A protein surface that mixes aromatic rings with charged groups poses a double problem: a binder has to cover the greasy parts closely without stranding the polar ones away from water. The site considered here, on a fungal (leotiomyceta) Cupin 2 conserved barrel domain-containing protein, was of this kind, with strands bearing aromatic, aliphatic and acidic side chains beside histidine-rich loops. The binder was a nanobody. Every structure and binding outcome described here was predicted by computation, and none was measured.

Target sequence: MSQDEAERKVREWGFNSVFTWTDRPNAHYPPHTHAGLTTHLILQGSLTLTYPDDEEPTKLVCGPGFRLDVDAHRRHEVWIGESGCTYVIGE

Starting nanobody sequence: QVQLQESGGGLVQAGGSLRLSCVASGRSLSDFLMVWFRQAPGKERKFVAAILDDGTSYAESVKGRFTISRDNAKNTVHLQMNSLKPEDTAVYYCHSLLLLSSEGYWGKGTQVTVSS

A model of the two together, with the target as the first chain:
């Protein structure tokens, strides 16, 4: 899926502010929580999501084609994969 | 809470330059992705440029003409706009976003008008 096709798809989901960003390899987003809705459609590379407050936290590896809508009130932590991660952000 | 205020807009002739600034108050933006969007009347809001740490991204329509930069000591992001064209006419909005989250803030916008 090209960047243009992915951005159109995210706009079709109903997001009005849409752009593409590439995170550097192994970037780390420490545990946090917040309100609101932002979507992420992965195009290349991967990221790993965990919910550290779960009794037995597991890691979810998200690759190309995955749509990530982070649960607003659930504390979460993210690591960017070794090859970086390119994703479309919709707000 | 974060408040963003844009400045530096105005009227300029085609081929000219402008430098936009976005000053943040309330908290440091060093961990935020900072983004410029623009919106012409009756059109969708369009991505222009983004910066996080040393990383930048540009819309194809502005590549080579616009430069985004950040001064964390002054909690400020800049957009240097060179070789301006009439199609760059829009309200330019500063946006801050904490990546992989829903925490984000918008400025009120600054008008840029490029005459031929």
């Amino acid at each position: 899926m090209s960047q243009d096709e992915a951005e159109r798809k995210v706009r079709e989901w109903g997001f009005n502010s849409v752009f593409t960003w590439t995170d550097r390899p192994n970037a780390h987003y420490p545990p946090h929580t917040h309100a609101g809705l932002t979507t992420h459609l992965i195009l290349q590379g991967s990221l790993t999501l965990t919910y550290p407050d779960d009794e037995e936290p597991t890691k979810l590896v998200c690759g190309p084609g995955f749509r990530l809508d982070v649960d607003a009130h659930r504390r979460h932590e993210v690591w960017i994969g070794e090859s970086g991660c390119t994703y479309v952000i919709g707000e | 809470q974060v408040q963003l205020q844009e400045s530096g807009g105005g009227l300029v002739q085609a081929g000219g330059s402008l430098r936009l600034s976005c000053v943040a108050s309330g908290r440091s933006l060093s961990d935020f992705l900072m983004v410029w969007f623009r919106q012409a009347p009756g059109k969708e809001r369009k991505f222009v440029a983004a910066i996080l740490d040393d990383g930048t991204s540009y819309a194809e329509s502005v590549k080579g003409r616009f430069t985004i930069s950040r001064d964390n000591a002054k909690n400020t992001v800049h957009l240097q706009m060179n070789s301006l064209k009439p199609e760059d006419t829009a309200v330019y909005y500063c946006h801050s976003l904490l990546l992989l989250s829903s925490e984000g803030y918008w400025g009120k916008g600054t008008q840029v008008t490029v005459s031929s």

Residues are numbered sequentially along each chain, not by an antibody scheme. In the starting model, the nanobody's CDR1, CDR2 and framework gathered around target F19 and W21, while CDR3 reached toward target Y29, H34, H40 and E91. Each variant was made from the best design so far and compared with it.

The first swap was L to K at position 52, in CDR2, where the leucine lay against target W21. Predicted binding was essentially unchanged, and the swap was not kept. Lysine still rested on the tryptophan, probably because its hydrocarbon stem can stand in for leucine, although binder S101 lost its backbone hydrogen bond to target T38.

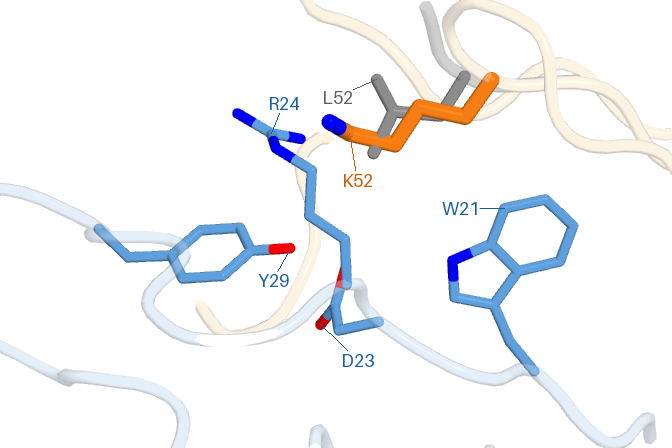
L to K at position 52 near target W21, D23, R24 and Y29, with the old side chain gray, the new one orange and target residues blue. In every panel, a dashed line is a polar contact in that particular model; the discussion ignores those that don't recur across predictions.

Also in CDR2, G to L at position 55 replaced a glycine that only grazed target W21. The modelled interface improved, and this variant became the best design so far. Leucine packed against target W21 and R24, plausibly covering surface that glycine had left bare. In the framework, binder E44 and R45 also gained contacts with target R11.

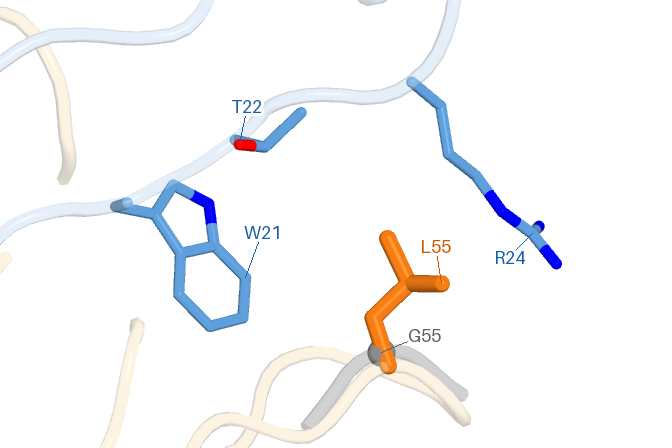
G to L at position 55, with target W21, T22 and R24.

G to S at position 104 altered a CDR3 glycine that had no steady contact with the target. Predicted affinity rose, and the serine was carried forward alongside L55. Its new hydrogen bond to target E91 offered a likely reason, since a small hydroxyl can serve a carboxylate with little crowding. Binder S101 also came to touch target H32.

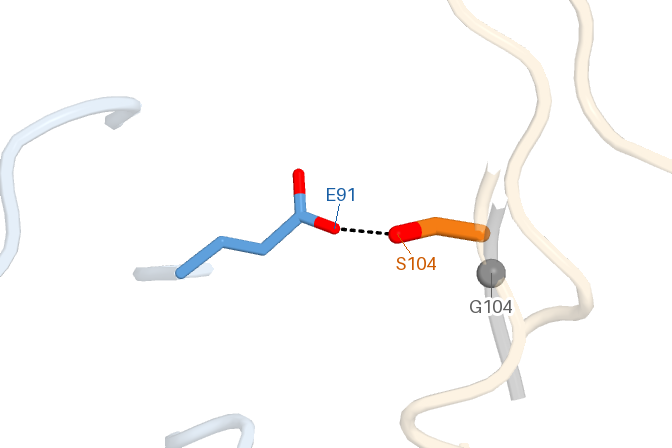
G to S at position 104, with target E91.

The CDR3 leucine exchanged in L to Y at position 97 sat against target F19, I89 and E91. Predicted affinity fell sharply, and leucine stayed. Tyrosine kept I89, touched target T38 and hydrogen-bonded to target H40, but left F19 and E91. The long ring apparently could not occupy the leucine's place, and the new hydrogen bond did not compensate.

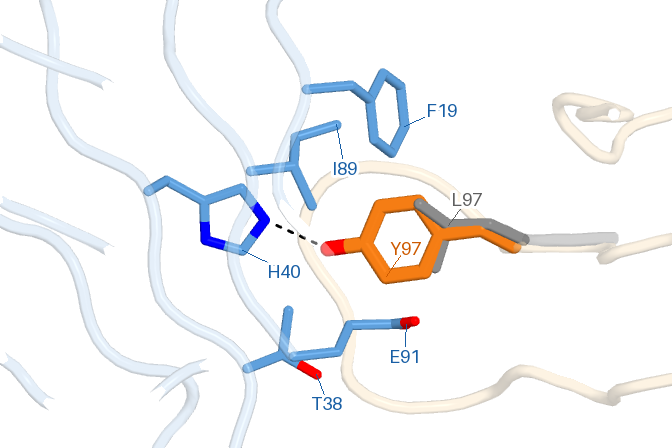
L to Y at position 97, with target F19, T38, H40, I89 and E91.

Nearby in CDR3, L to F at position 99 changed a residue that bridged target W21 and Y29. The modelled interface deteriorated severely, so the swap was dropped. Phenylalanine held Y29 and reached target V78 and H32, but gave up W21. Binder S101 and S102 lost contacts with the target's H32 to G36 loop, suggesting that the ring had displaced part of CDR3.

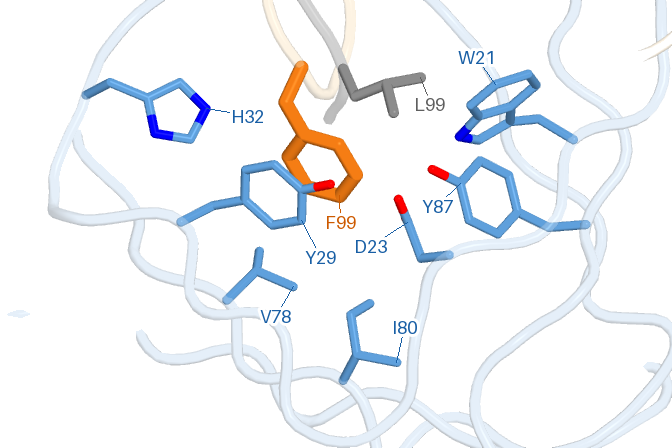
L to F at position 99, with target W21, Y29, H32 and V78.

L to G at position 55 took away the leucine lying on target W21 and R24, this time with S104 present. Predicted binding was reduced, and L55 was retained. Glycine again scarcely reached W21, and binder D54 lost a salt bridge to R24. The reversal supported the idea that the leucine's cover of this patch was useful.

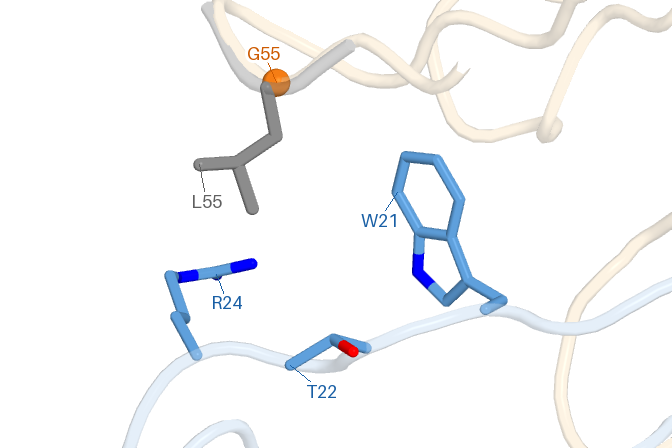
L to G at position 55, with target W21, T22 and R24.

One variant combined L to I at position 97 with S to G at position 101. The leucine had touched target F19, I89 and E91, while the serine met target H32 and H34 and made a backbone hydrogen bond to T38. The pair was predicted to diminish binding greatly and was discarded. Isoleucine kept only F19, and glycine merely brushed H34 and T38. Altered branching, a looser loop or both could have been responsible.

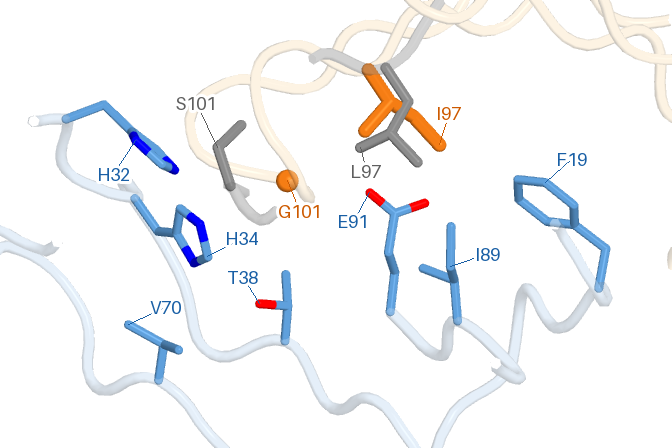
L to I at position 97 and S to G at position 101, with target F19, H32, H34, T38, I89 and E91.

L to P at position 100 involved a CDR3 leucine nestled among target Y29, H40, V78 and Y87, its backbone hydrogen-bonded to target H32 and H76. Predicted affinity fell, and the swap was set aside. Proline retained Y29 and V78 but lost Y87, and its backbone bonded to H40 instead. Short and lacking an amide hydrogen, it probably filled the pocket less well and reshaped the loop, where binder S102 lost some of its hold on target H34.

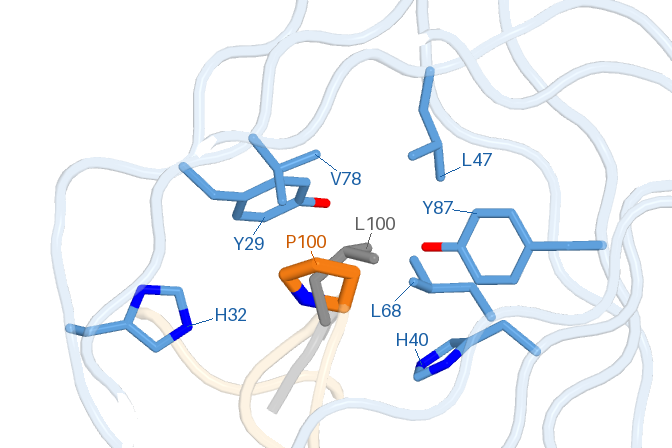
L to P at position 100, with target Y29, H32, H40, V78 and Y87.

D to Q at position 53, a CDR2 residue then only marginally touching target R24, was paired with L to F at position 100, in the same pocket. Predicted binding was about the same, and neither swap was adopted. Glutamine made no steady contact, while phenylalanine kept the leucine's packing partners and added target L47 and I80. Binder L97 slipped off target F19 and binder L99 off target W21, so gains and losses may have cancelled.

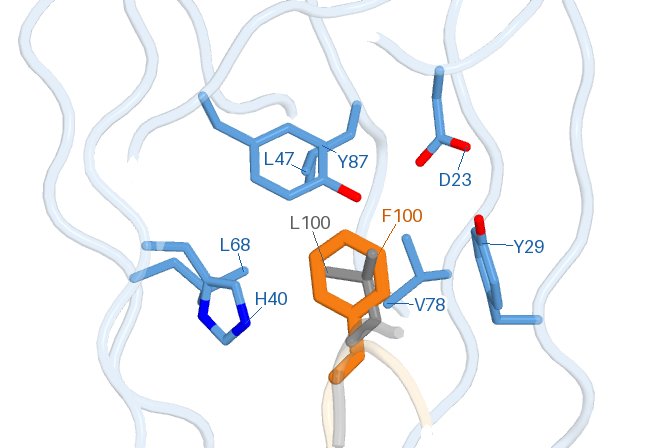
L to F at position 100, with target Y29, H40, L47, V78 and Y87.

At the base of CDR3, H to V at position 95 replaced a histidine that both packed against and hydrogen-bonded to target E91. Predicted binding was greatly reduced, and histidine remained. Valine found no steady partner, and binder L97 lost touch with target I89. The acid was probably left partly covered and short of a hydrogen-bond donor.

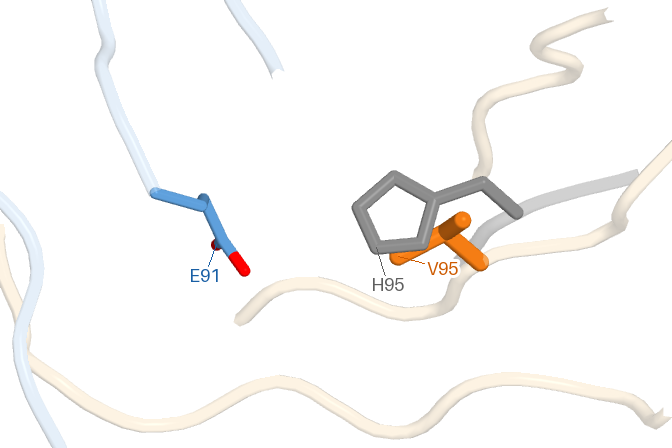
H to V at position 95, with target E91.

L to Y at position 99 put a different ring in place of the leucine spanning target W21 and Y29. Predicted affinity dropped steeply, and the variant was rejected. Tyrosine lay against target Y29, P30 and H32 and, like phenylalanine, abandoned W21. Binder L97 lost target I89, again suggesting that a ring here disturbed its neighbours.

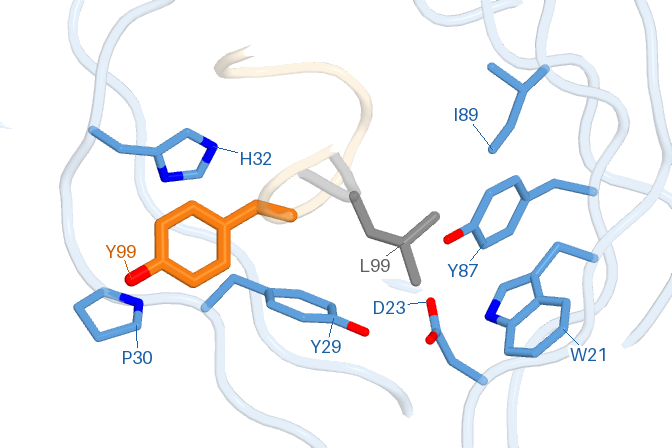
L to Y at position 99, with target W21, Y29, P30 and H32.

In CDR2, L to Y at position 52 changed a leucine resting on target W21. The swap was predicted to diminish binding and was not kept. Tyrosine still packed on W21, and binder L100 lost its backbone hydrogen bond to target H32. These contacts explained little, though a rigid ring may have fitted less easily than leucine or flexible lysine.

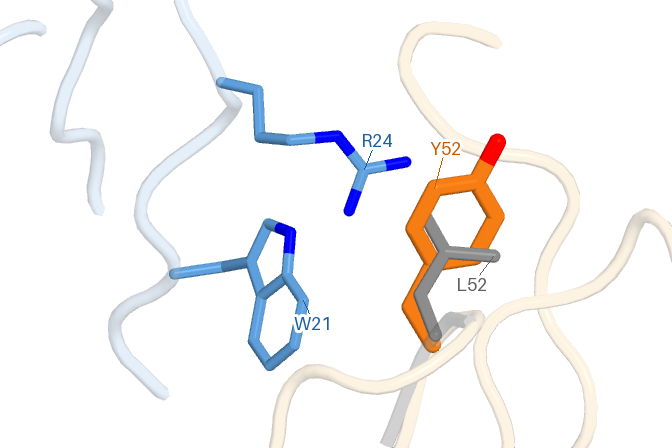
L to Y at position 52, with target W21 and R24.

A to Y at position 50 came together with L to E at position 55. Both original CDR2 residues touched target W21, and the leucine also met R24. The modelled interface deteriorated drastically, and both swaps were discarded. No reliable binding pose emerged, so new contacts could not be assigned. Crowding by tyrosine or a charge against the tryptophan were possible causes that this variant could not separate.

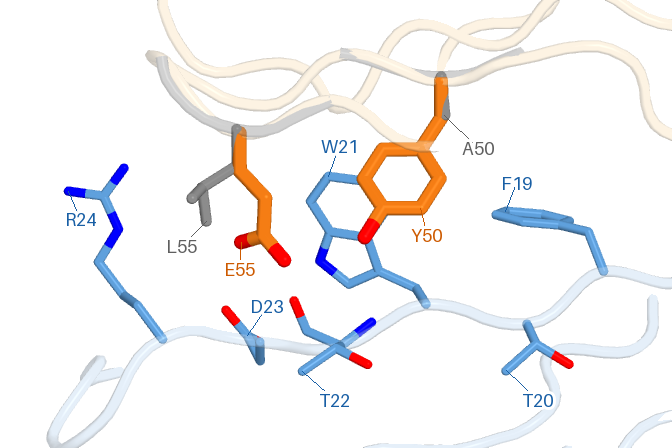
A to Y at position 50 and L to E at position 55, laid onto the earlier design's pose, with target F19, W21 and R24.

Another pair joined L to I at position 33, in CDR1 against target F19 and W21, with D to G at position 54, whose aspartate formed a salt bridge with target R24. Predicted binding was improved, and both swaps entered the best design so far. Isoleucine kept both aromatic partners, glycine made no steady contact, and binder L55 no longer touched R24. The contacts did not explain the gain, and neither swap could be credited alone.

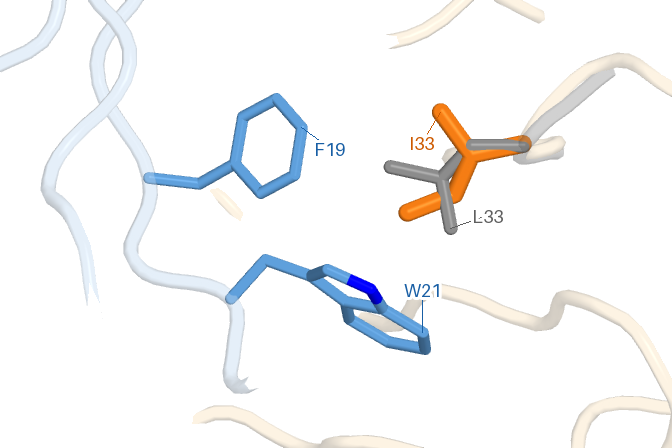
L to I at position 33, with target F19 and W21.

On this new background, L to Y at position 97 again replaced the leucine touching target F19, I89 and E91. Predicted affinity fell a long way, and leucine was kept. Tyrosine packed on target T38, I89 and E91 and hydrogen-bonded to H40, but once more left F19. Binder L99 lost target W21 and binder L100 lost target Y29, consistent with a ring too large for its place.

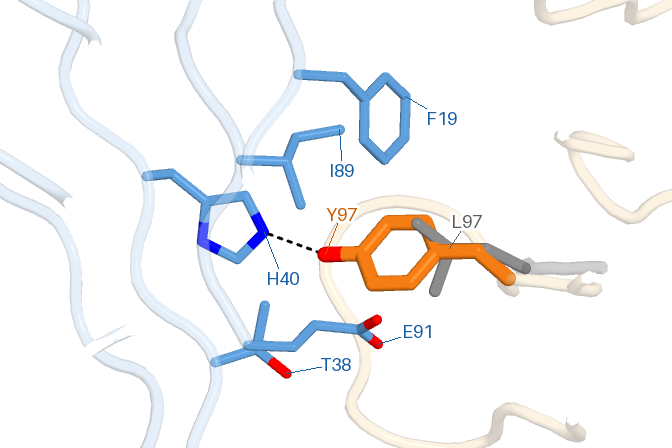
L to Y at position 97, with target F19, T38, H40, I89 and E91.

L to Y at position 99 was also repeated, at the leucine between target W21 and Y29. Predicted binding was strongly reduced, and the swap was not retained. Tyrosine touched target Y29 and H32 but not W21, while binder L100 lost Y29 and binder S101 lost its bond to target T38. Misplacement of the surrounding loop again seemed the likely cost.

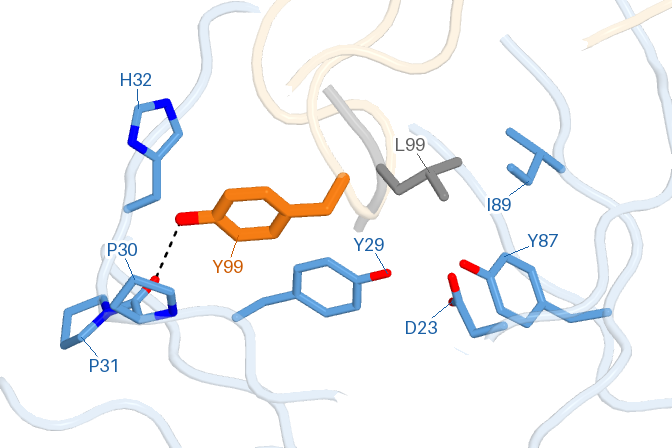
L to Y at position 99, with target Y29, P30 and H32.

L to Y at position 97 was then combined with L to F at position 100, replacing the leucines that met target F19, I89 and E91 and target Y29, H40, V78 and Y87, respectively. The modelled interface deteriorated, though less than with the tyrosine alone, and the pair was dropped. Tyrosine hydrogen-bonded to target T38 and H40 but still missed F19. Phenylalanine extended to target L47, L68 and I80, and this fuller packing may have offset part of the penalty.

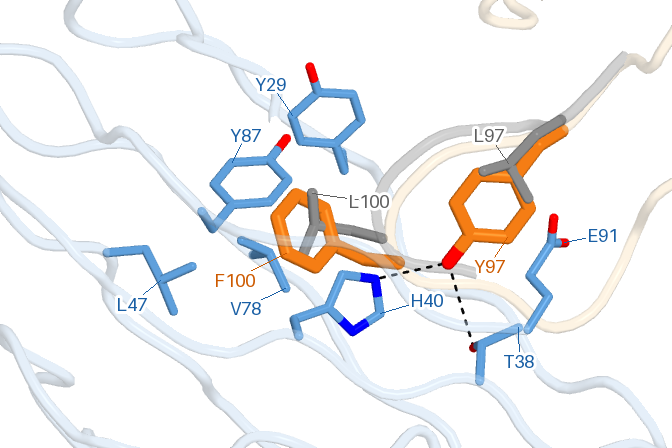
L to Y at position 97 and L to F at position 100, with target Y29, T38, H40, L47, V78, Y87 and E91.

The best design overall carried L to I at position 33, D to G at position 54, G to L at position 55 and G to S at position 104. Its interface was modelled with confidence, and its predicted binding was greatly improved over the start.

Final nanobody sequence: QVQLQESGGGLVQAGGSLRLSCVASGRSLSDFIMVWFRQAPGKERKFVAAILDGLTSYAESVKGRFTISRDNAKNTVHLQMNSLKPEDTAVYYCHSLLLLSSESYWGKGTQVTVSS

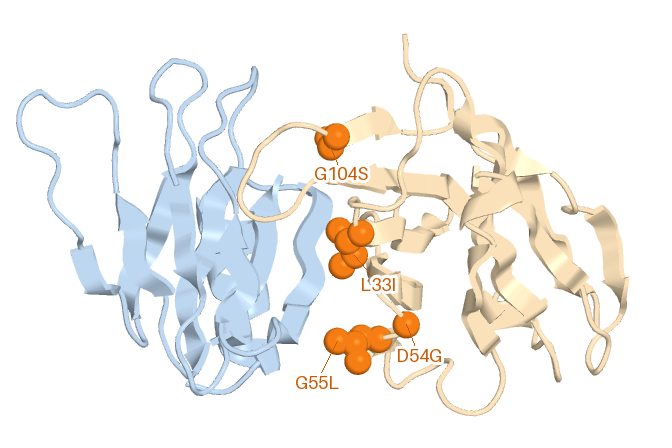
The whole final complex, with the target pale blue, the binder pale orange and side chains that differ from the start as orange spheres.

The predictions favored close, mostly aliphatic cover for the target's aromatic strand. Binder I33, V35, F37, F47 and L97 surrounded target F19, while I33, A50, L52, L55, S57 and L99 surrounded target W21. Leucine was preferred to glycine at position 55, and position 52 accepted lysine more readily than tyrosine. In CDR3, leucine was favored at positions 97 and 99. Position 100 called for a large hydrophobic side chain in the pocket of target Y29, H40, V78 and Y87, with phenylalanine apparently tolerated, though never tried alone.

Among polar groups, the predictions favored hydrogen-bonding partners for target E91, supplied by binder H95 and S104. Binder S101 and S102 held the stretch from target H34 to T38, and binder E44 and D53 paired with target R11 and R24, although the salt bridge from position 54 proved dispensable when given up alongside the swap at position 33. The models argued against tyrosine at position 97, aromatic rings at 99, proline at 100 and valine at 95, and against the combinations of I97 with G101 and Y50 with E55.